# Reading substitutions in a minibinder for a YARHG domain protein

The target is a YARHG domain-containing protein from Caulobacteraceae.

Target sequence: MLLTLLALMVAQDAGPLEPARAGKVQCYDPIVAEKTCRAIGAYRFGADGEIWNDAQSLVNDTPHIVLRATTRVYVRDDAECAKSDNLAEEITAIEVDGSPLTGAQFEAVRKQVAEAMATTIGGGEICTRYHPNADGSFRAVASVNGIERPDLESAVRWVNPADWRLRQ

Starting binder: MDLEKLRKAIKGLEELAKKHGYRLEVKGPNYMLGIAAMVHLFDSEGKIVHYFIKPRDEVSDDEMDKEIKEFVEKAEKDLKEIIAAQ

Here is the predicted structure of the unmutated complex.
């Protein structure tokens, strides 16, 4: 009886986001020698079981343009999933050489980026599975409405946020 | 995306922008965000005052030519409105 309850508690904690529960962040397209990422995904776990991804992504290197977004995600069948119907509202900031876009310019760029993302995705539910590589990194494989999208595949490493940063 | 085709197609807009004190630059892709190309419009002080974003396409070469043409036509309309508000 007691061992069965402990096994259930451990099984509930197992999943694709376990490194995030240990304080790691996702580093997309890492450059290990520099400890830099093309994008970073950090997770927040709510008491009610809600999961939020706080993303920062390099849009352009010169000028240096960074996009920040917050997305509600959920775990299903060992995949991390999100709905793609609120993309514009999920974009919370766009910074150019460290200065935030504001007002009408922010809204216009946010809308255009969201439209580009929506065009690529095609709508629906996006689910990502993380397949381990021998070196400890992962191959992140996206599916849209259950159909694999190899064109959306990314290289990912779980890293310590104190040691890694977004590419300049 | 064929950035060379886009650069050729947008050349007239670059000249129009330059005539009115602006500068257009075409930037490469950001496939993570679904962006095939960005075009930045700089004012005379070197600040970006407008962004034109071409979404990523998975289309044939013939359809790509149409998509580029439509993108340039929309960008031209927007640029003319920016110039007129100057």
């Amino acid at each position: 009886m007691l061992l069965t309850l402990l096994a259930l508690m451990v099984a509930q904690d197992a999943g694709p986001l376990e490194p995030a529960r240990a304080g790691k962040v996702q580093c997309y397209d890492p450059i290990v020698a520099e400890k830099t990422c093309r994008a970073i995904g950090a997770y927040r776990f709510g008491a009610d079981g809600e999961i939020w991804n706080d993303a920062q992504s390099l849009v352009n290197d010169t000028p240096h343009i960074v996009l920040r977004a917050t997305t509600r995600v959920y775990v299903r069948d060992d995949a991390e999933c999100a709905k793609s119907d609120n993309l514009a509202e999920e974009i919370t900031a766009i910074e150019v050489d460290g200065s935030p876009l504001t007002g009408a310019q922010f809204e216009a760029v946010r809308k255009q980026v969201a439209e580009a993302m929506a065009t690529t995705i095609g709508g629906g539910e996006i689910c990502t599975r993380y397949h381990p590589n021998a070196d400890g990194s992962f191959r992140a494989v996206a599916s849209v409405n259950g159909i694999e999208r190899p064109d959306l595949e990314s290289a990912v490493r779980w890293v310590n946020p104190a040691d890694w940063r977004l590419r300049q | 995306m064929d950035l060379e085709k886009l650069r050729k197609a947008i050349k007239g807009l670059e000249e129009l922008a330059k005539k009115h004190g602006y500068r257009l630059e075409v930037k490469g892709p950001n496939y993570m965000l679904g962006i095939a190309a960005m075009v930045h419009l700089f004012d005379s002080e070197g600040k970006i005052v407008h962004y034109f974003i071409k979404p990523r396409d998975e289309v044939s070469d013939d359809e790509m030519d149409k998509e580029i043409k439509e993108f340039v036509e929309k960008a031209e309309k927007d640029l003319k409105e920016i110039i007129a508000a100057q």

Every structure and binding outcome here is a computer prediction, not a measurement.

## Methionine 32 to aspartate

Problem: The starting binder is the current lead. What happens when its loop takes the substitution methionine 32 to aspartate?

Solution: Predicted affinity falls, and the lead stays. Met32 rests against the target's Tyr28, Arg38 and Ala39. Aspartate keeps only Arg38 of these, forming a salt bridge, but also sits near the target's Asp29. Repulsion between the two acids probably outweighs the bridge.

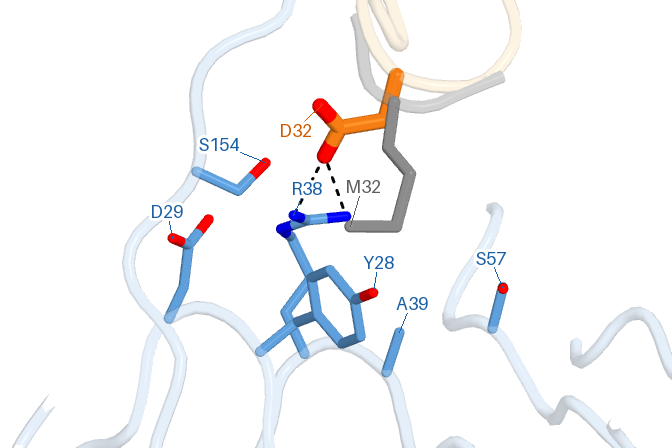
Methionine 32 to aspartate, with the old side chain gray, the new one orange, and target residues including Tyr28, Asp29 and Arg38 blue. Only one of the repeated predictions is pictured each time, with dashes for its possible hydrogen bonds; a bond that most other predictions lack is treated as absent in the text.

## Tyrosine 51 to glutamine, glutamate 58 to phenylalanine

Problem: What follows from changing tyrosine 51 to glutamine in the binder's third strand, along with glutamate 58 to phenylalanine in a loop?

Solution: Predicted affinity falls sharply, so neither is kept. Tyr51 lies against the target's Leu101, Gln105 and Val109, while Glu58 sits beside its like-charged Asp151. The mutant cannot be placed reliably. Polar glutamine may suit that largely hydrophobic patch poorly, but either substitution could be responsible.

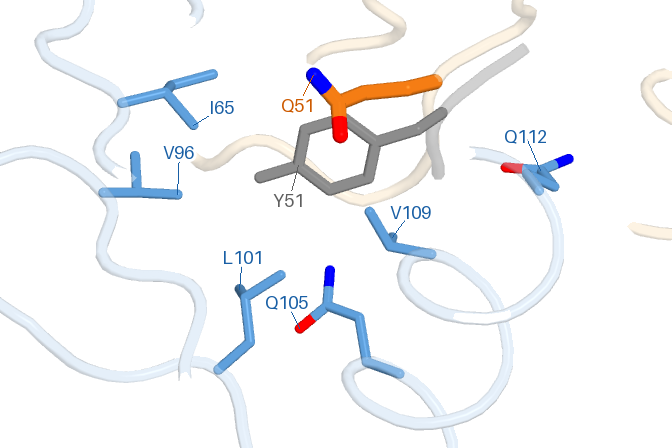
Tyrosine 51 to glutamine, with target residues including Leu101, Gln105 and Val109.

## Isoleucine 48 to methionine, valine 49 to methionine

Problem: Where a binder loop enters the third strand, how do isoleucine 48 to methionine and valine 49 to methionine fare?

Solution: The pair brings a large fall in predicted affinity and is dropped. Ile48 touches the target's Pro63 and makes a backbone hydrogen bond to its Gln105, which Val49 only grazes. Replacing branched side chains with flexible ones might loosen this segment, though no dependable structure shows it.

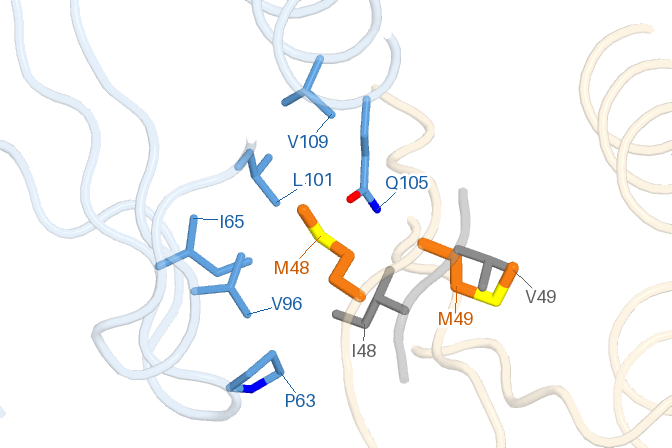
Isoleucine 48 to methionine and valine 49 to methionine, with target residues including Pro63 and Gln105.

## Leucine 33 to isoleucine, isoleucine 48 to methionine

Problem: What if isoleucine 48 to methionine comes instead with leucine 33 to isoleucine, in another binder loop?

Solution: Again predicted affinity falls steeply, and the lead stands. Leu33 leans on the target's Val59, and the mutant's contacts are uncertain. Suspicion rests on Met48, shared with the previous mutant, but it is not tested alone.

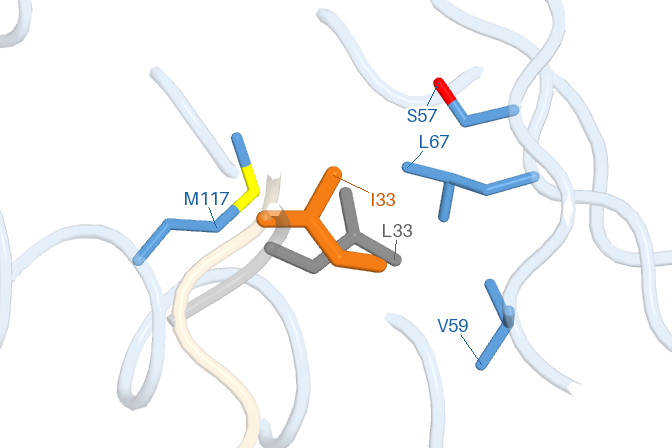
Leucine 33 to isoleucine, with target residues Ser57, Val59, Leu67 and Met117.

## Isoleucine 48 to valine, glutamate 58 to lysine

Problem: Isoleucine 48 to valine shortens one loop side chain, and glutamate 58 to lysine reverses another's charge. What is the net effect?

Solution: Predicted affinity holds about level, and neither is adopted. Val48 loses the target's Pro63 and just brushes Gln105. Lys58 leaves the target's Asp151 and scarcely reaches Thr119. Lost packing and relieved repulsion may cancel, or both may matter little.

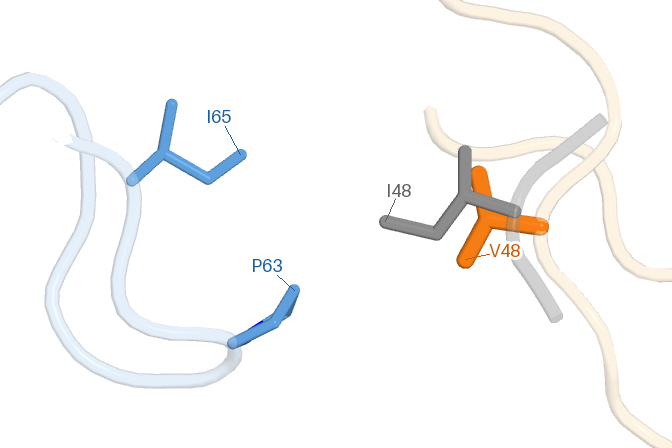
Isoleucine 48 to valine, with target residues Pro63 and Ile65.

## Proline 55 to serine

Problem: How does the binder respond to proline 55 to serine in its third strand?

Solution: Predicted affinity falls a long way, so proline stays. Its ring sits against Ala116 and Thr119 on a target helix. The serine mutant has no trustworthy placement, but it plausibly loses both that nonpolar fit and proline's restraint on the backbone.

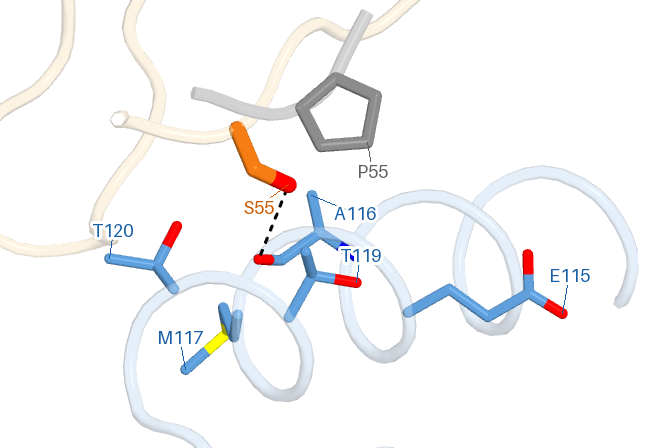
Proline 55 to serine, with target residues including Ala116 and Thr119.

## Arginine 56 to serine

Problem: Next door, in the loop, what does arginine 56 to serine do?

Solution: The fall in predicted affinity is large, and arginine is retained. Arg56 forms a salt bridge with the target's Asp151 and a hydrogen bond to its backbone. The mutant's binding geometry is unresolved, but short, neutral serine cannot supply that charge pairing, which is probably an anchor.

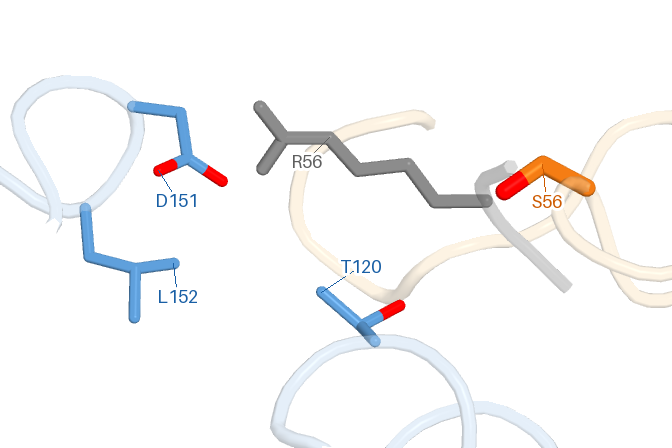
Arginine 56 to serine, with target residues Thr120, Asp151 and Leu152.

## Isoleucine 48 to phenylalanine

Problem: What does an aromatic ring do in the loop before the third strand, with isoleucine 48 to phenylalanine?

Solution: Predicted affinity rises, and this mutant becomes the current lead. Phe48 trades the target's Pro63 for Ile65, Val96, Leu101 and Val109, keeping the backbone bond to Gln105. The ring appears to fill a hydrophobic hollow beyond isoleucine's reach.

Other binder residues adjust. Phe42 takes over Pro63, Val49 gains a backbone hydrogen bond to Gln105, and His50 meets the target's Ala108. Tyr51 gives up Leu101, Gln105 and its backbone bond to the target's Gln112.

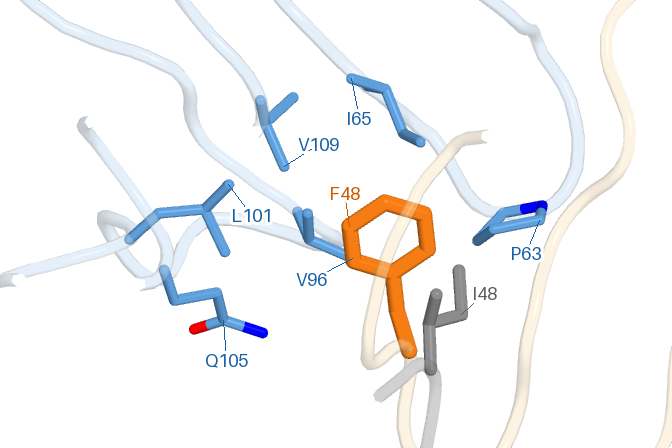
Isoleucine 48 to phenylalanine, with target residues including Ile65, Val96, Leu101 and Val109.

## Aspartate 57 to valine

Problem: With Phe48 in place, what comes of removing a loop charge through aspartate 57 to valine?

Solution: Predicted affinity is essentially unchanged, as is the lead. Asp57 has no lasting contact with the target, and valine only skims the target's Thr119. This position seems too peripheral for the swap to count.

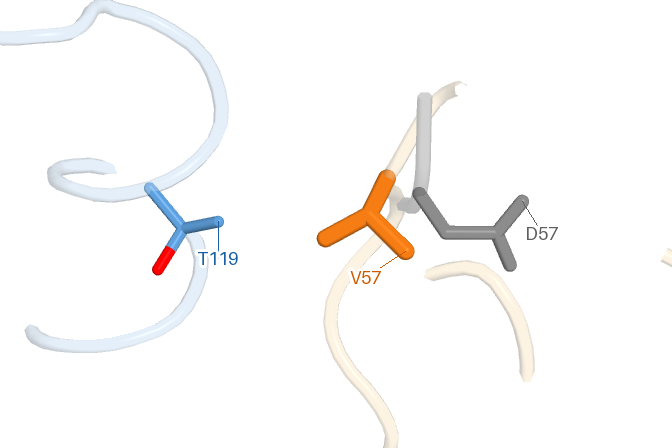
Aspartate 57 to valine, with target residue Thr119.

## Methionine 38 to alanine, tyrosine 51 to valine

Problem: Methionine 38 to alanine and tyrosine 51 to valine shrink side chains on the binder's second and third strands. What results?

Solution: Predicted affinity rises greatly, and both join Phe48 in the current lead. Beforehand, Met38 only grazes the target's Val59 and Asn60, while Tyr51 presses on its Val59, Ile65 and Val109. Afterwards, Ala38 makes no stable contact and Val51 keeps just Val109.

The contacts alone do not explain the gain. Less bulk may let the sheet settle more comfortably, and valine favors strands, but neither substitution can be credited separately.

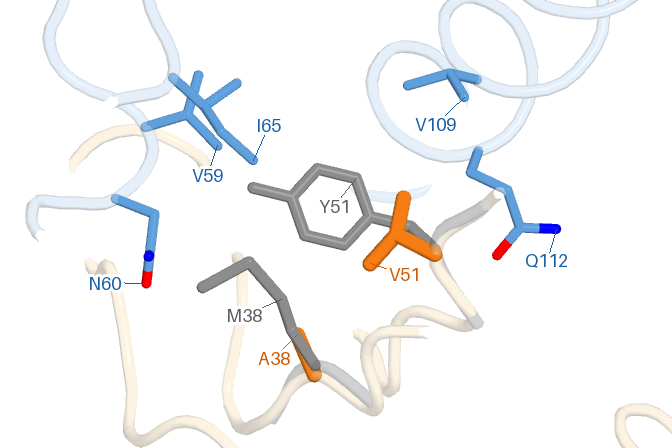
Tyrosine 51 to valine and methionine 38 to alanine, with target residues including Val59, Ile65 and Val109.

## Histidine 50 to glutamine

Problem: On the same third strand, what is the effect of histidine 50 to glutamine?

Solution: Little changes in predicted affinity, so histidine remains. His50 rests on the target's Ala108 and Val109, whereas glutamine touches that helix only lightly. The binder's Phe48 also loses Val109, while Val51 gains a backbone hydrogen bond to the target's Gln112, which may compensate.

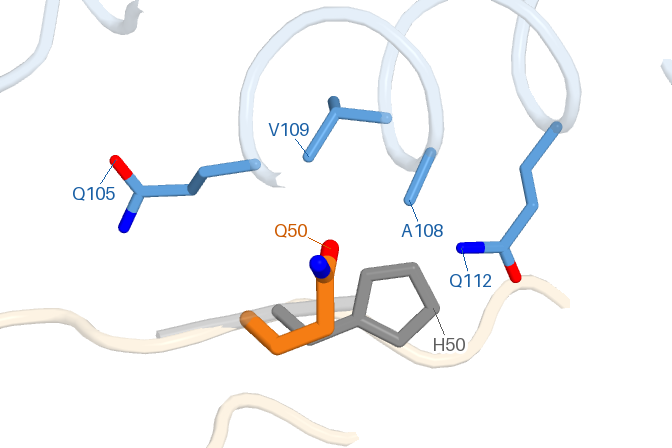
Histidine 50 to glutamine, with target residues Gln105, Ala108, Val109 and Gln112.

## Lysine 27 to serine, leucine 33 to phenylalanine

Problem: How does lysine 27 to serine, in the binder's first strand, combine with leucine 33 to phenylalanine in the following loop?

Solution: Predicted affinity stays about the same, and neither is carried forward. Ser27 keeps lysine's hydrogen bond to the target's Thr62 backbone and swaps packing against Asn60 for a hydrogen bond. Phe33 retains the target's Val59 and Met117, adding Ser57, Leu67, Val113 and a backbone bond with Met117.

The binder's Met32 gains packing too, but His40, Phe48 and His50 each lose some, perhaps offsetting the additions.

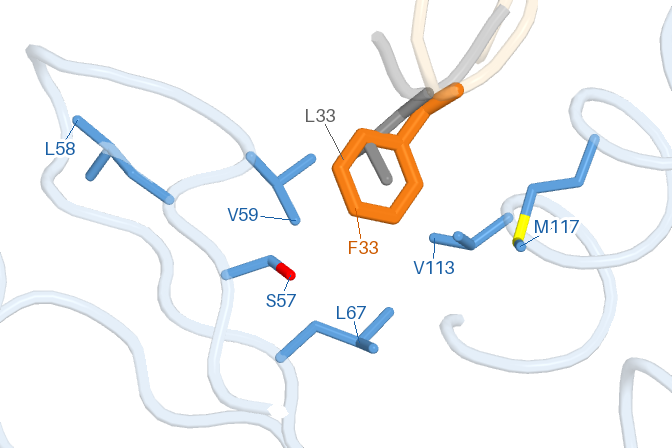
Leucine 33 to phenylalanine, with target residues including Val59, Leu67, Val113 and Met117.

## Phenylalanine 48 to leucine, proline 55 to glutamine

Problem: What happens around the two ends of the third strand with phenylalanine 48 to leucine and proline 55 to glutamine?

Solution: Predicted affinity falls heavily, and the lead is kept. Leu48 holds the target's Ile65 and Val96 but loses Leu101, Val109 and the bond to Gln105. The binder's His50 also loses its packing on the helix. Gln55 lies against the target's Glu115 and Ala116 and hydrogen bonds to Thr119. Earlier mutants suggest both rings matter, so the blame cannot be divided.

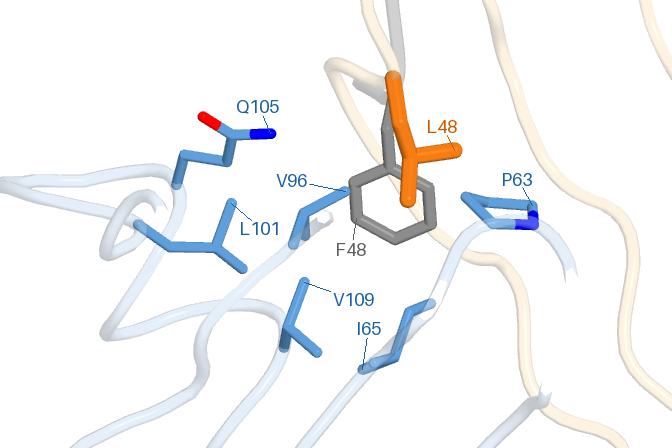
Phenylalanine 48 to leucine, with target residues including Ile65, Val96, Leu101 and Val109.

## Glycine 34 to lysine

Problem: Glycine 34 to lysine adds a long, charged side chain to the binder's second strand. How does it fare?

Solution: Predicted affinity falls, so glycine stays. Gly34 hardly touches the target, while lysine reaches its Thr120 and Leu152, and the binder's Ile53 picks up Ala116. However, Phe48 and Val51 lose the target's Val109, and Arg56 loses its salt bridge to Asp151. The added bulk probably displaces more valuable contacts.

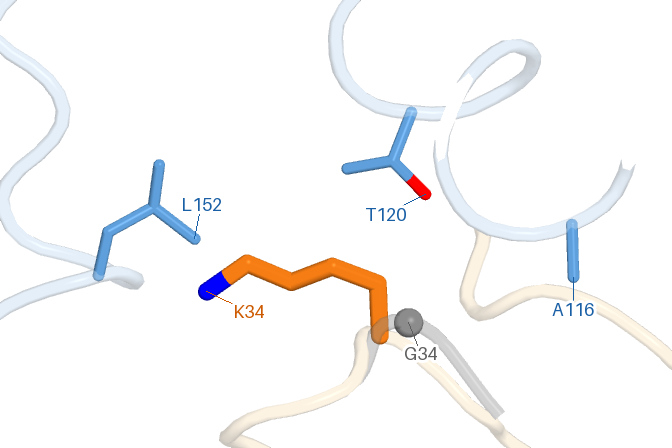
Glycine 34 to lysine, with target residues Ala116, Thr120 and Leu152.

## Methionine 32 to glutamine

Problem: What does methionine 32 to glutamine, a polar but uncharged substitution, do in the binder's loop?

Solution: Predicted affinity barely moves, and the lead stands. Met32 contacts the target's Tyr28 and Arg38. Glutamine keeps Arg38 and exchanges Tyr28 for a hydrogen bond to Ser154. This suggests that aspartate's trouble lies in its charge or shorter reach, since polarity itself is tolerated.

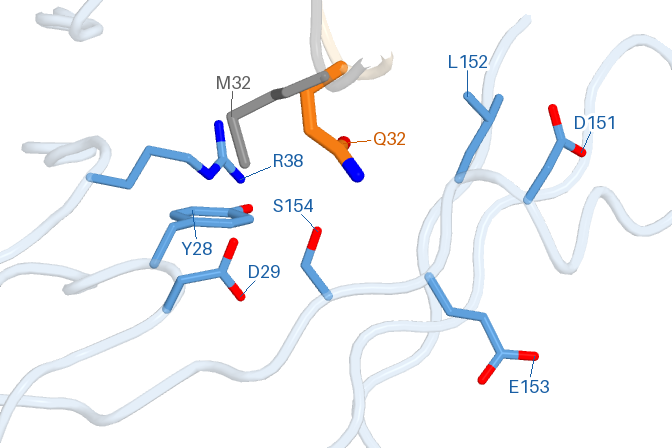
Methionine 32 to glutamine, with target residues including Tyr28, Arg38 and Ser154.

## What the predictions favor

The best design in this series carries methionine 38 to alanine, isoleucine 48 to phenylalanine and tyrosine 51 to valine. Its interface is modelled with confidence, and its predicted affinity is far above that of the starting binder.

Final binder: MDLEKLRKAIKGLEELAKKHGYRLEVKGPNYMLGIAAAVHLFDSEGKFVHVFIKPRDEVSDDEMDKEIKEFVEKAEKDLKEIIAAQ

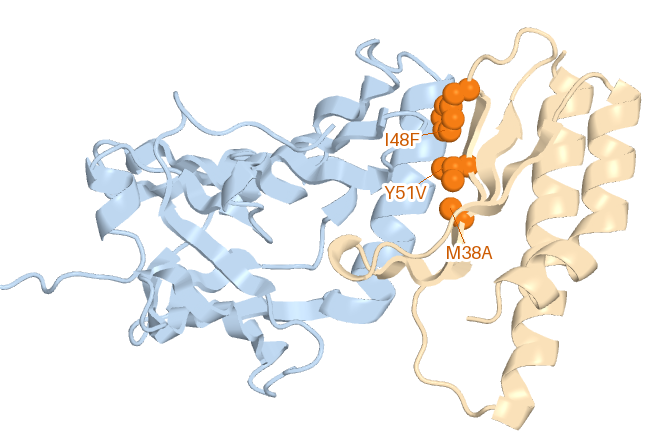
The whole final complex, with the target pale blue, the binder pale orange, and side chains that differ from the start as orange spheres.

The predictions favor an aromatic ring at binder position 48, set among the target's Ile65, Val96, Leu101 and Val109, together with the compact pair Ala38 and Val51. The third strand follows the target helix, with backbone hydrogen bonds from Val49 and Ile53 and a rigid Pro55 against the target's Ala116 and Thr119. Beyond it, positively charged Arg56 pairs with the target's Asp151.

Elsewhere the binder has more freedom. Position 33 accepts hydrophobic leucine or, alongside Ser27, phenylalanine. Position 32 takes a long neutral side chain, and positions 50 and 57 tolerate the substitutions tried. The predictions argue against aspartate at 32 near the target's Asp29, lysine in place of Gly34, and serine at 55 or 56. Methionine or leucine at 48 and glutamine at 51 also look risky, though that evidence comes only from paired substitutions.